Engineer: The target is an MmcQ/YjbR family DNA-binding protein from Rhodanobacteraceae: MVTLDRFRELAMQLPQAEEVDHFGTPSFRVRGKIFAQFSRRDDRAIFKFSLDELDVLRMSADDLFEPDPSWGKHGWTHVRIAAMEEVWVNQLLRDAWRRVTPKKLHLELESGT

The starting nanobody, numbered sequentially along its chain, is: EVQLLESGGGEVQPGGSLRLSCAASGFTLSDYAMSWYRQAPGKQREWVSVIHPDGSTYYAESVKGRFTISRDNAKNTLYLQMSSLRAEDTAVYYCAKDSKDPFNGKPYWGQGTLVTVKP

This is the structural model for those sequences.
């Protein structure tokens, strides 16, 4: 349900988000830290979750969340966004962005311009 | 400590071939995505090719069919076999290791090796 083009639009709506190449695919960063990235396949994107959050997500939707072979132990996960509703993908993006930003910046996400 | 040392650059005529090497230490090369990047004088660094832990490979369109990325896991070494070289391939070539640690996500870079394709 969410295309890579739409995913890019949602990621770039987050405060101070930048799109930067990472090993041949777009990555989305804030203040130099990656919060999301395109996967090699166009039906999924890469997110960083806390391990507790990932456990919860996989209990209810295991087939949507696959830990990265190299970085999965740190919460990096391939997520099948093409099979998900936009509202859920957007919430995951916002959560990923919050995880790598200081709390004072989080008010900008909620306040808007 | 992660270290990447590129070698094998030099001068070559158009249509010629070179093989670049990147000796890796401080990590197991096959556990991470590894890339070649290049930077021509006055230009931004651009991605050339990647090999992933599962062995899959991908190439920038400008080098597809002419360059081959590979690795030797026993030697912990990344390679780039370059053939049908053109003047526009002249650049400093860099080896890069993926890093998605929780604090920065910046790649580790080698020092680079110069490839010059002369007319």
């Amino acid at each position: 349900m969410v295309t890579l083009d739409r995913f890019r639009e949602l990621a770039m709506q987050l405060p101070q988000a930048e799109e930067v190449d990472h090993f041949g695919t777009p990555s989305f960063r804030v203040r130099g830290k990656i919060f999301a990235q395109f996967s090699r396949r166009d039906d999924r994107a890469i997110f960083k979750f806390s391990l507790d959050e990932l456990d919860v997500l996989r209990m209810s939707a295991d087939d949507l969340f696959e830990p990265d072979p190299s970085w999965g132990k740190h919460g990096w996960t391939h997520v099948r966004i093409a099979a998900m509703e936009e509202v859920w993908v957007n919430q995951l993006l916002r959560d990923a962005w919050r995880r790598v930003t200081p709390k004072k910046l989080h008010l900008e996400l909620e306040s808007g311009t | 400590e992660v270290q990447l040392l590129e070698s094998g650059g030099g001068e070559v005529q158009p249509g010629g071939s070179l093989r670049l090497s990147c000796a890796a230490s401080g990590f197991t090369l096959s556990d991470y995505a590894m890339s070649w990047y290049r930077q021509a004088p006055g230009k931004q660094r651009e991605w050339v090719s990647v090999i992933h832990p599962d062995g899959s490979t991908y190439y920038a369109e400008s080098v597809k069919g002419r360059f081959t990325i590979s690795r030797d896991n026993a030697k912990n070494t990344l390679y780039l076999q370059m053939s049908s070289l053109r003047a526009e391939d002249t650049a400093v070539y860099y080896c890069a290791k993926d890093s998605k640690d929780p604090f920065n996500g910046k790649p580790y870079w080698g020092q680079g090796t110069l490839v010059t394709v002369k007319p």

Analyst: All structures and binding effects here are computed predictions, not measurements.

Engineer: How would you describe the impact of the binder replacements Y58R and K100F on binding?

Analyst: Negative, the predictions say. In the starting design, binder Y58 in CDR2 rests against target R40, while K100 in CDR3 hydrogen-bonds to target Q37 and lies against W71 and W76. Phenylalanine cannot make that side-chain bond, and arginine could repel R40. Either might matter, but the variant has no reliable pose to inspect. The starting design remains the template.

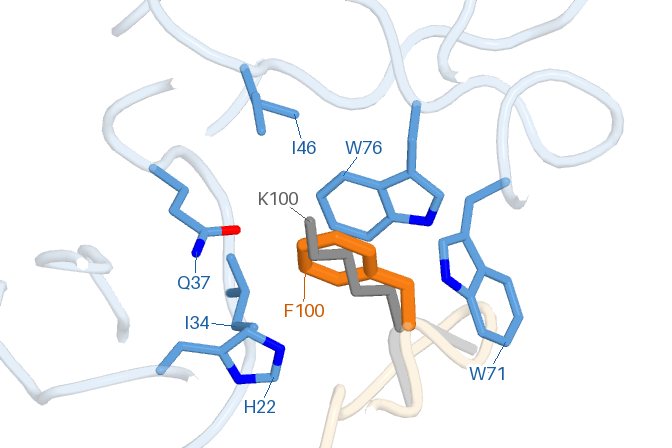
K100F is shown with the old side chain gray, the new one orange, and target residues including Q37, W71 and W76 blue. In every panel, a dashed line is a polar contact in that particular model; the text follows the consensus of the predictions, so the two can differ.

Engineer: Does A33W with N104E weaken binding?

Analyst: Yes, predicted binding falls sharply. Binder A33 in CDR1 grazes target F23, and N104 in CDR3 skims target R29 and G32 through I34. No convincing complex emerges. Tryptophan may be too bulky beside F23, though this round cannot separate the replacements.

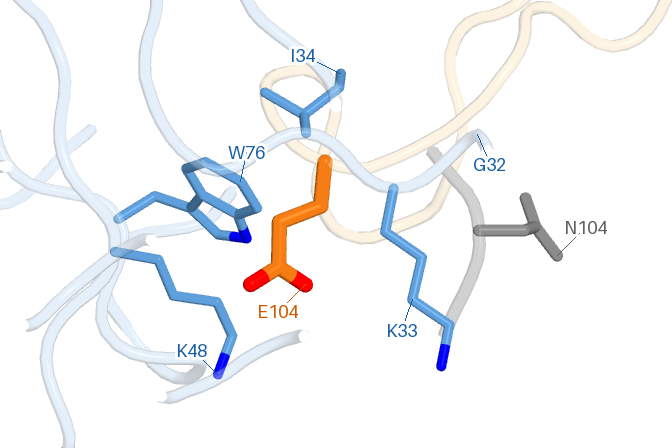
N104E is overlaid on the template's pose near target G32, K33 and I34.

Engineer: True or false: compared with the template, Y32Q with S56F changes binding very little.

Analyst: False; modelled binding deteriorates badly, leaving the binder's placement uncertain. Binder Y32 in CDR1 leans on target W71, an aromatic contact that glutamine probably cannot match. In CDR2, phenylalanine adds a large ring where S56 only brushes target R40.

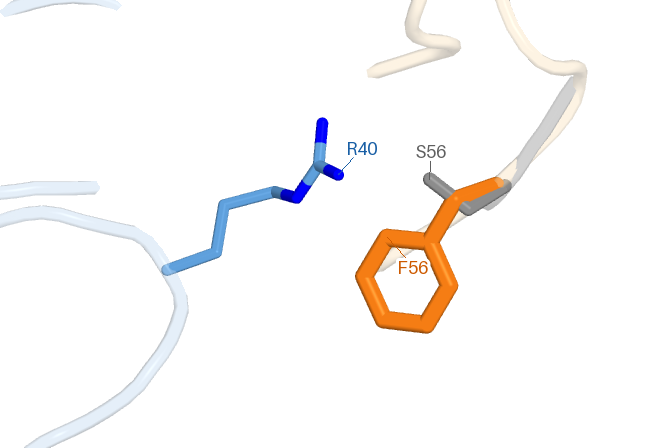
S56F is superimposed on the template's pose beside target R40.

Engineer: What impact do S56Q and P102D have?

Analyst: A strongly negative one, by prediction. Binder S56 has only marginal contact with target R40, as does P102 in CDR3 with target K48. With no dependable pose for the variant, those slight contacts don't explain the loss.

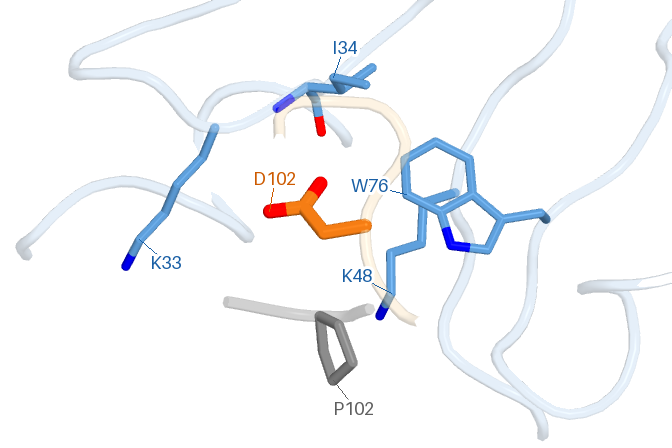
P102D is overlaid on the template's pose near target K48 and W76.

Engineer: Do D31N and S99V weaken binding?

Analyst: Yes, they are expected to. Binder D31 in CDR1 hydrogen-bonds to target S70 through its backbone, which asparagine could also do, and S99 in CDR3 hardly reaches target W71. The variant cannot be placed reliably, so the cause is unclear.

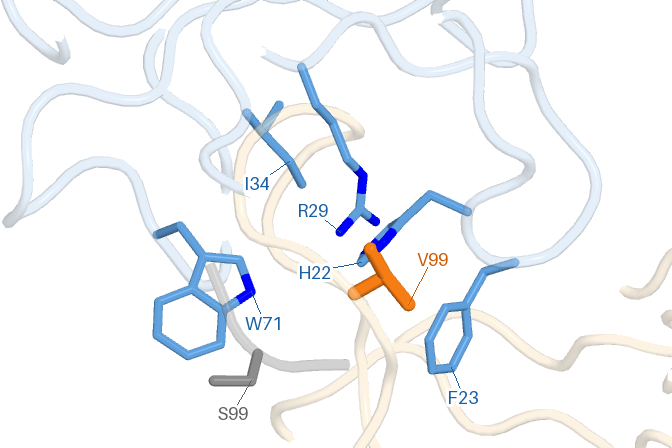
S99V is laid onto the template's pose near target H22, F23 and W71.

Engineer: True or false: P102G with K106Y makes little difference to binding.

Analyst: False; computed binding is far poorer, with no trustworthy pose. Both are CDR3 positions: P102 just reaches target K48, and K106 has no lasting target contact. Loop flexibility and charge both change, but the contacts offer no explanation.

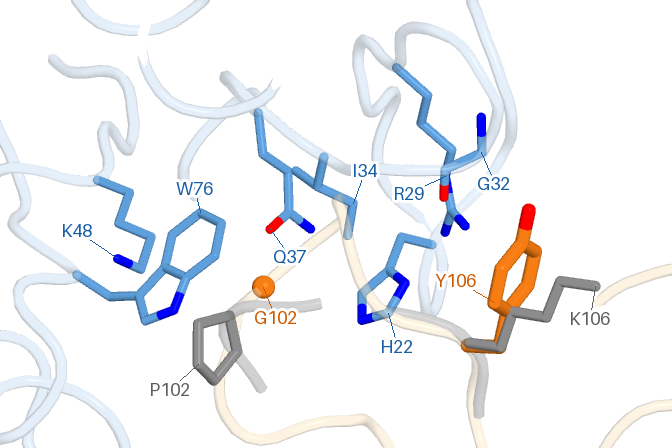
P102G and K106Y are overlaid on the template's pose with target R29, K48 and W76.

Engineer: How would you describe the impact of H52Y with N104E?

Analyst: Positive, according to the predictions. In CDR2, Y52 hydrogen-bonds to target R40 and lies against it, as histidine did. Binder E104 only grazes target G32. Elsewhere, binder A33 settles against target F23, while binder D54 loses its salt bridge to R40.

Tyrosine's larger ring may suit the arginine's flat charged group better, although neither replacement is tested alone. N104E is evidently tolerable here, which casts suspicion on A33W in the earlier pairing. H52Y and N104E both enter the template.

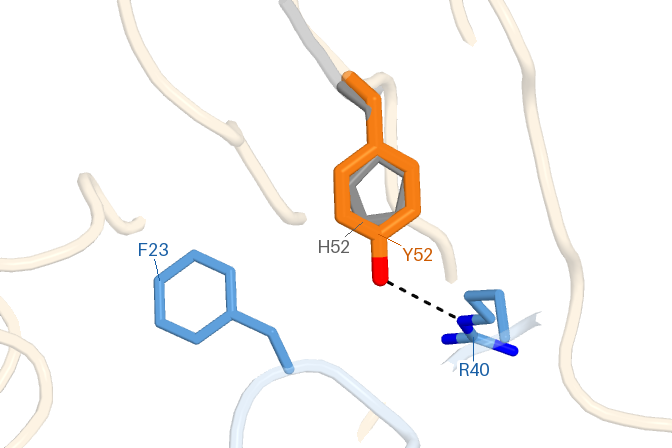
H52Y is shown with target F23 and R40.

Engineer: Does F103Q with G105A weaken binding?

Analyst: Yes, the predicted loss is large. In the template's CDR3, F103 lies against target K33, and the G105 backbone hydrogen-bonds to target R29. The variant's arrangement is unresolved. Glycine permits backbone shapes that alanine disfavors, so the loop may be strained, but losing the ring could also contribute.

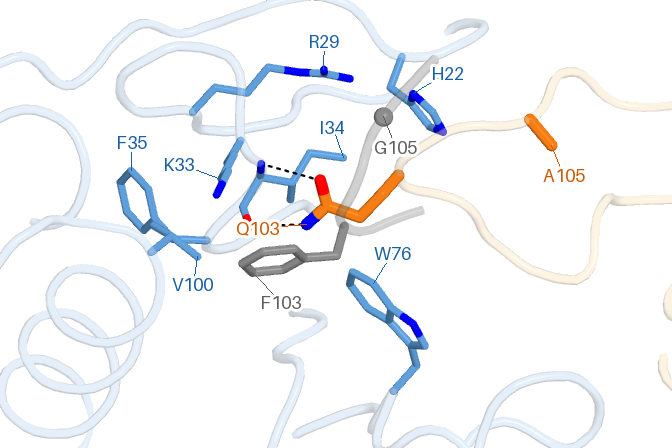
F103Q and G105A are shown with target R29, K33, I34 and V100.

Engineer: True or false: P102G with F103Q changes binding very little.

Analyst: False; predicted binding improves. Binder Q103 keeps the contact with target K33, adds one with target V100, and forms a backbone-to-backbone hydrogen bond with target I34. Binder P102 rested on target W76, whereas G102 only skims W76 and K48. Binder A33 also loses its packing against target F23.

Glycine may free the loop to align with the target strand at I34. Each replacement has already appeared in an unfavorable pair, so their value seems to depend on the surrounding sequence. Both join the template.

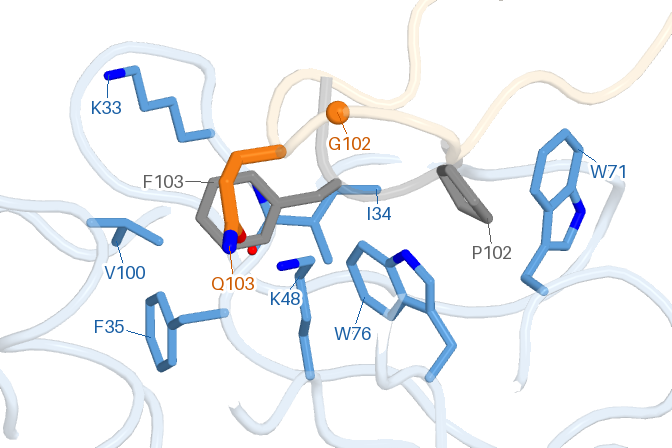
P102G and F103Q are shown with target K33, I34, W76 and V100.

Engineer: How do V50I and K100V affect binding?

Analyst: Very negatively in the model, and the pose shifts. Binder position 50 in CDR2 moves from target F23 to R40. Valine at binder position 100 touches target I46, W71 and W76, but the hydrogen bonds to Q37 and W76 disappear. New contacts, including binder Y37 with target R40, apparently cannot compensate as CDR1 loses contacts with target S70, W71 and F23.

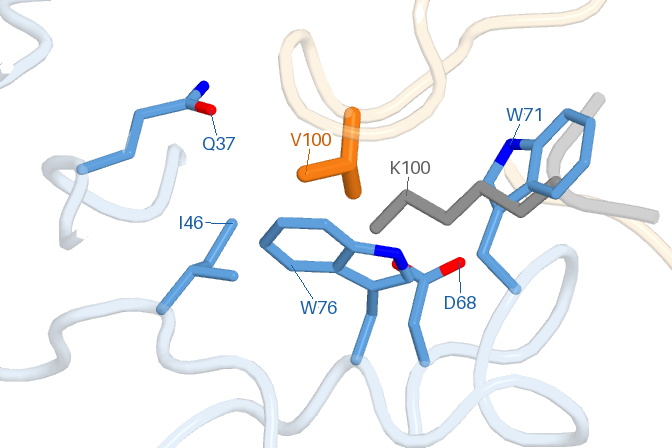
K100V is shown near target Q37, I46, W71 and W76, with the old binder laid onto the new pose.

Engineer: Does D98N with Q103S weaken binding?

Analyst: No, predicted binding looks about the same. In CDR3, N98 retains the hydrogen bond to target H22 and the contact with F23, but loses the bond to W71. Binder S103 keeps target K33 and the backbone bond to I34 while giving up target V100. Binder V50 also loses its packing on F23. This suggests the backbone bond at 103 matters more than side-chain reach. The template stays unchanged.

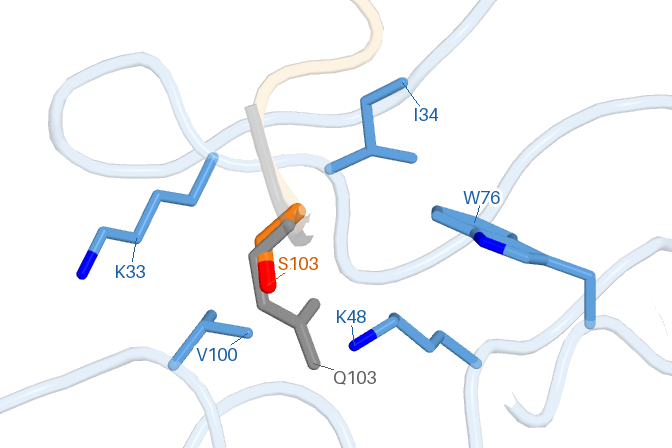
Q103S is shown with target K33, I34 and V100.

Engineer: True or false: S35Q with G105A leaves binding much as it is.

Analyst: False; computed binding drops steeply, and no pose is credible. Binder S35 in CDR1 sits against target F23, where glutamine may be too long. Binder G105 now lightly touches target H22, R29 and I34. Both pairs containing G105A fare badly, which hints at a need for glycine without isolating it.

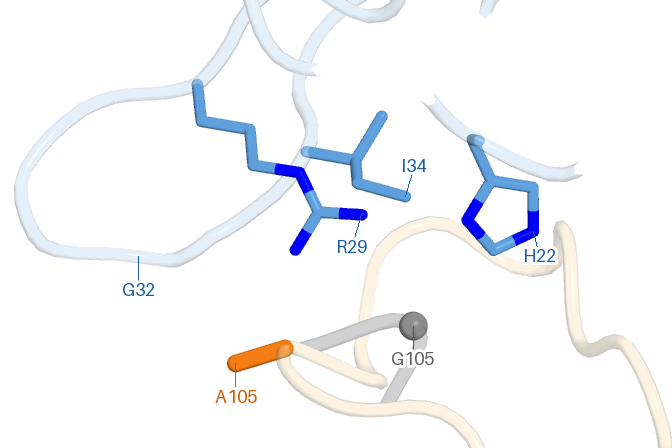
G105A is overlaid on the template's pose near target H22, R29 and I34.

Engineer: How would you describe the impact of A96M with K97L?

Analyst: Strongly negative, the modelling suggests. At the base of CDR3, A96 contacts target F23, while K97 only brushes F23 and W71. Methionine could crowd the space that F23 occupies, though there is no reliable variant structure to confirm that.

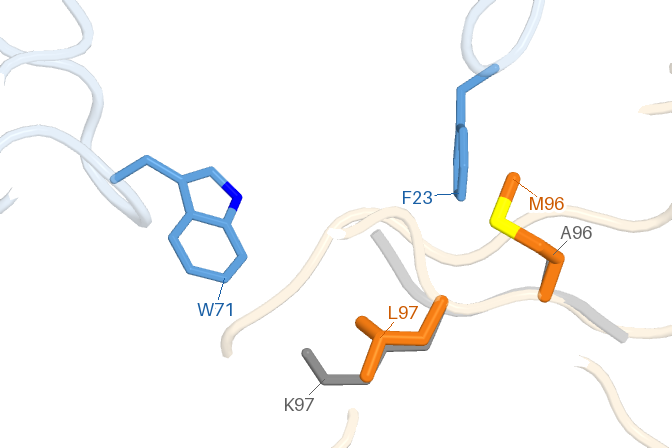
A96M and K97L are superimposed on the template's pose with target F23 and W71.

Engineer: Do D101T and G102L weaken binding?

Analyst: Yes, a severe loss is predicted, with no well-defined complex. In CDR3, D101 lies against target H74, and G102 skims target K48 and W76. Threonine removes a charge and leucine adds bulk, so either might disturb the loop's fit.

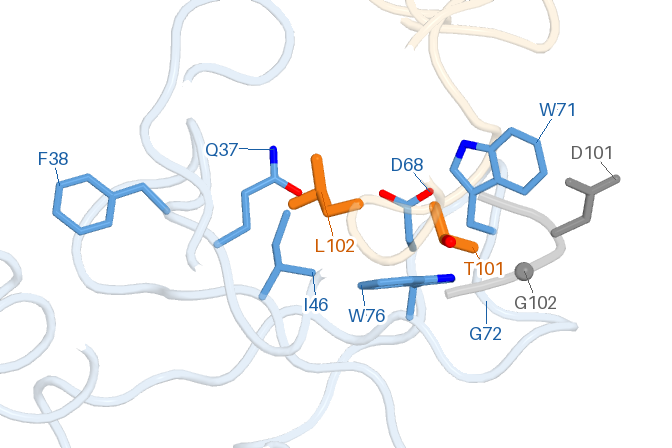
D101T and G102L are laid onto the template's pose near target Q37, W71 and W76.

Engineer: True or false: S35R with Y52R has little effect on binding.

Analyst: False; modelled binding deteriorates greatly, and the binder repositions. Its R35 still touches target F23, but R52 trades the tyrosine's contacts with target R40 for a salt bridge to D68. Binder P53 and D54 gain contacts along target P69 to W71, while binder D31, Y32 and Y37 lose theirs with S70, W71 and D21, respectively. The new salt bridge seems a poor exchange for that network.

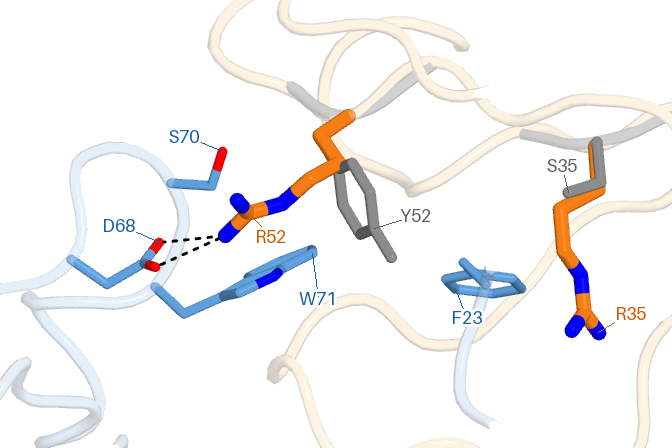
S35R and Y52R are shown with target F23, D68, S70 and W71, with the old binder laid onto the new pose.

Engineer: What is the impact of Y32F with S99D?

Analyst: Negative, by prediction. Binder F32 still leans on target W71, and D99 packs against W71 where serine only grazed it. Binder A33, D98 and D101 also gain interactions with target F23, H22 and H74, respectively. These contacts don't explain the decline, although partly burying aspartate's charge could carry a cost.

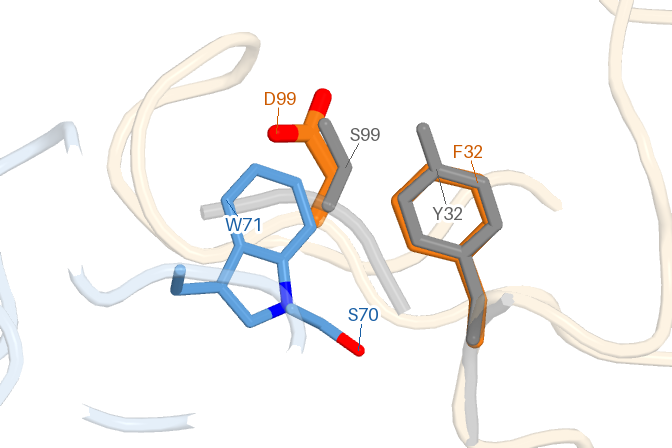
Y32F and S99D are shown with target S70 and W71.

Engineer: Does Y52F with S99Y weaken binding?

Analyst: Yes, computed binding is much weaker, and the pose is uncertain. Phenylalanine lacks the hydroxyl that lets binder Y52 hydrogen-bond to target R40, while tyrosine at binder position 99 may crowd target W71. Every replacement of S99 has accompanied a loss, though always alongside another change.

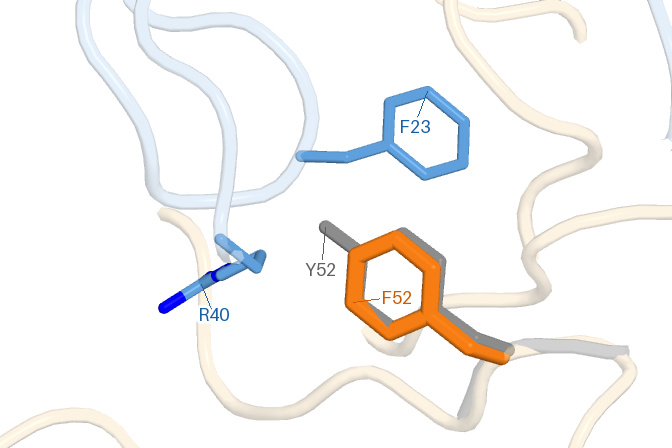
Y52F is overlaid on the template's pose with target F23 and R40.

Engineer: True or false: Q103G with E104T changes binding very little.

Analyst: False; predicted binding worsens markedly, with no dependable placement. In the template, binder Q103 and E104 make backbone hydrogen bonds to target I34 and R29, respectively. Glycine removes the side chain that meets target K33 and V100, and its flexibility or threonine's branching might unsettle those bonds.

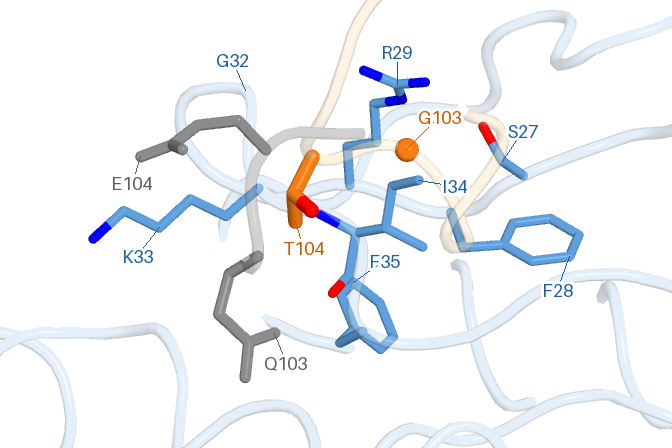
Q103G and E104T are superimposed on the template's pose near target R29, K33 and I34.

Engineer: Which design comes out best overall?

Analyst: The one carrying H52Y, P102G, F103Q and N104E. Its predicted binding is far better than the starting design's, with moderate confidence in the modelled interface. Its sequence is: EVQLLESGGGEVQPGGSLRLSCAASGFTLSDYAMSWYRQAPGKQREWVSVIYPDGSTYYAESVKGRFTISRDNAKNTLYLQMSSLRAEDTAVYYCAKDSKDGQEGKPYWGQGTLVTVKP

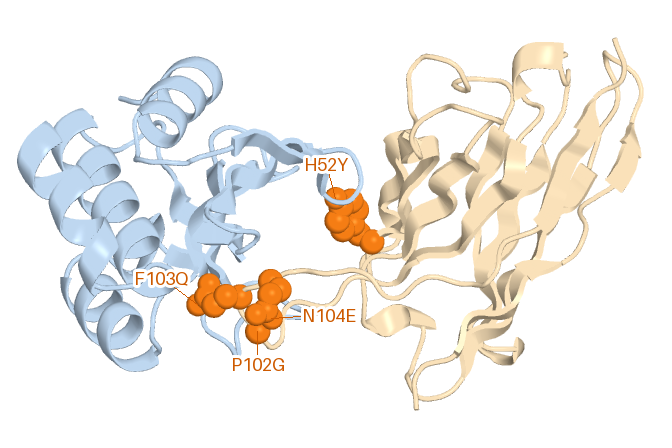
The whole final complex is shown with the target pale blue, the binder pale orange, and side chains that differ from the start as orange spheres.

Engineer: What does this target want from a binder?

Analyst: The predictions favor a snug seat for target F23, formed by binder S35, W47, V50, A96, D98 and P107, with binder Y37 hydrogen-bonding to target D21 and the F23 backbone. They favor tyrosines at binder positions 52 and 58 against target R40, and at 32 against target W71. Lysine suits binder position 100, apparently because it can lie along target W71 and W76 while hydrogen-bonding to Q37.

Further along CDR3, the favored combination is glycine at 102 with glutamine at 103, where serine also looks tolerable, and backbone bonds from 103 and 104 to target I34 and R29.

The predictions argue against adding bulk around F23, making binder position 100 hydrophobic, or replacing the binder's small S99 and G105. Because the replacements come in pairs, these preferences for individual positions remain inferences.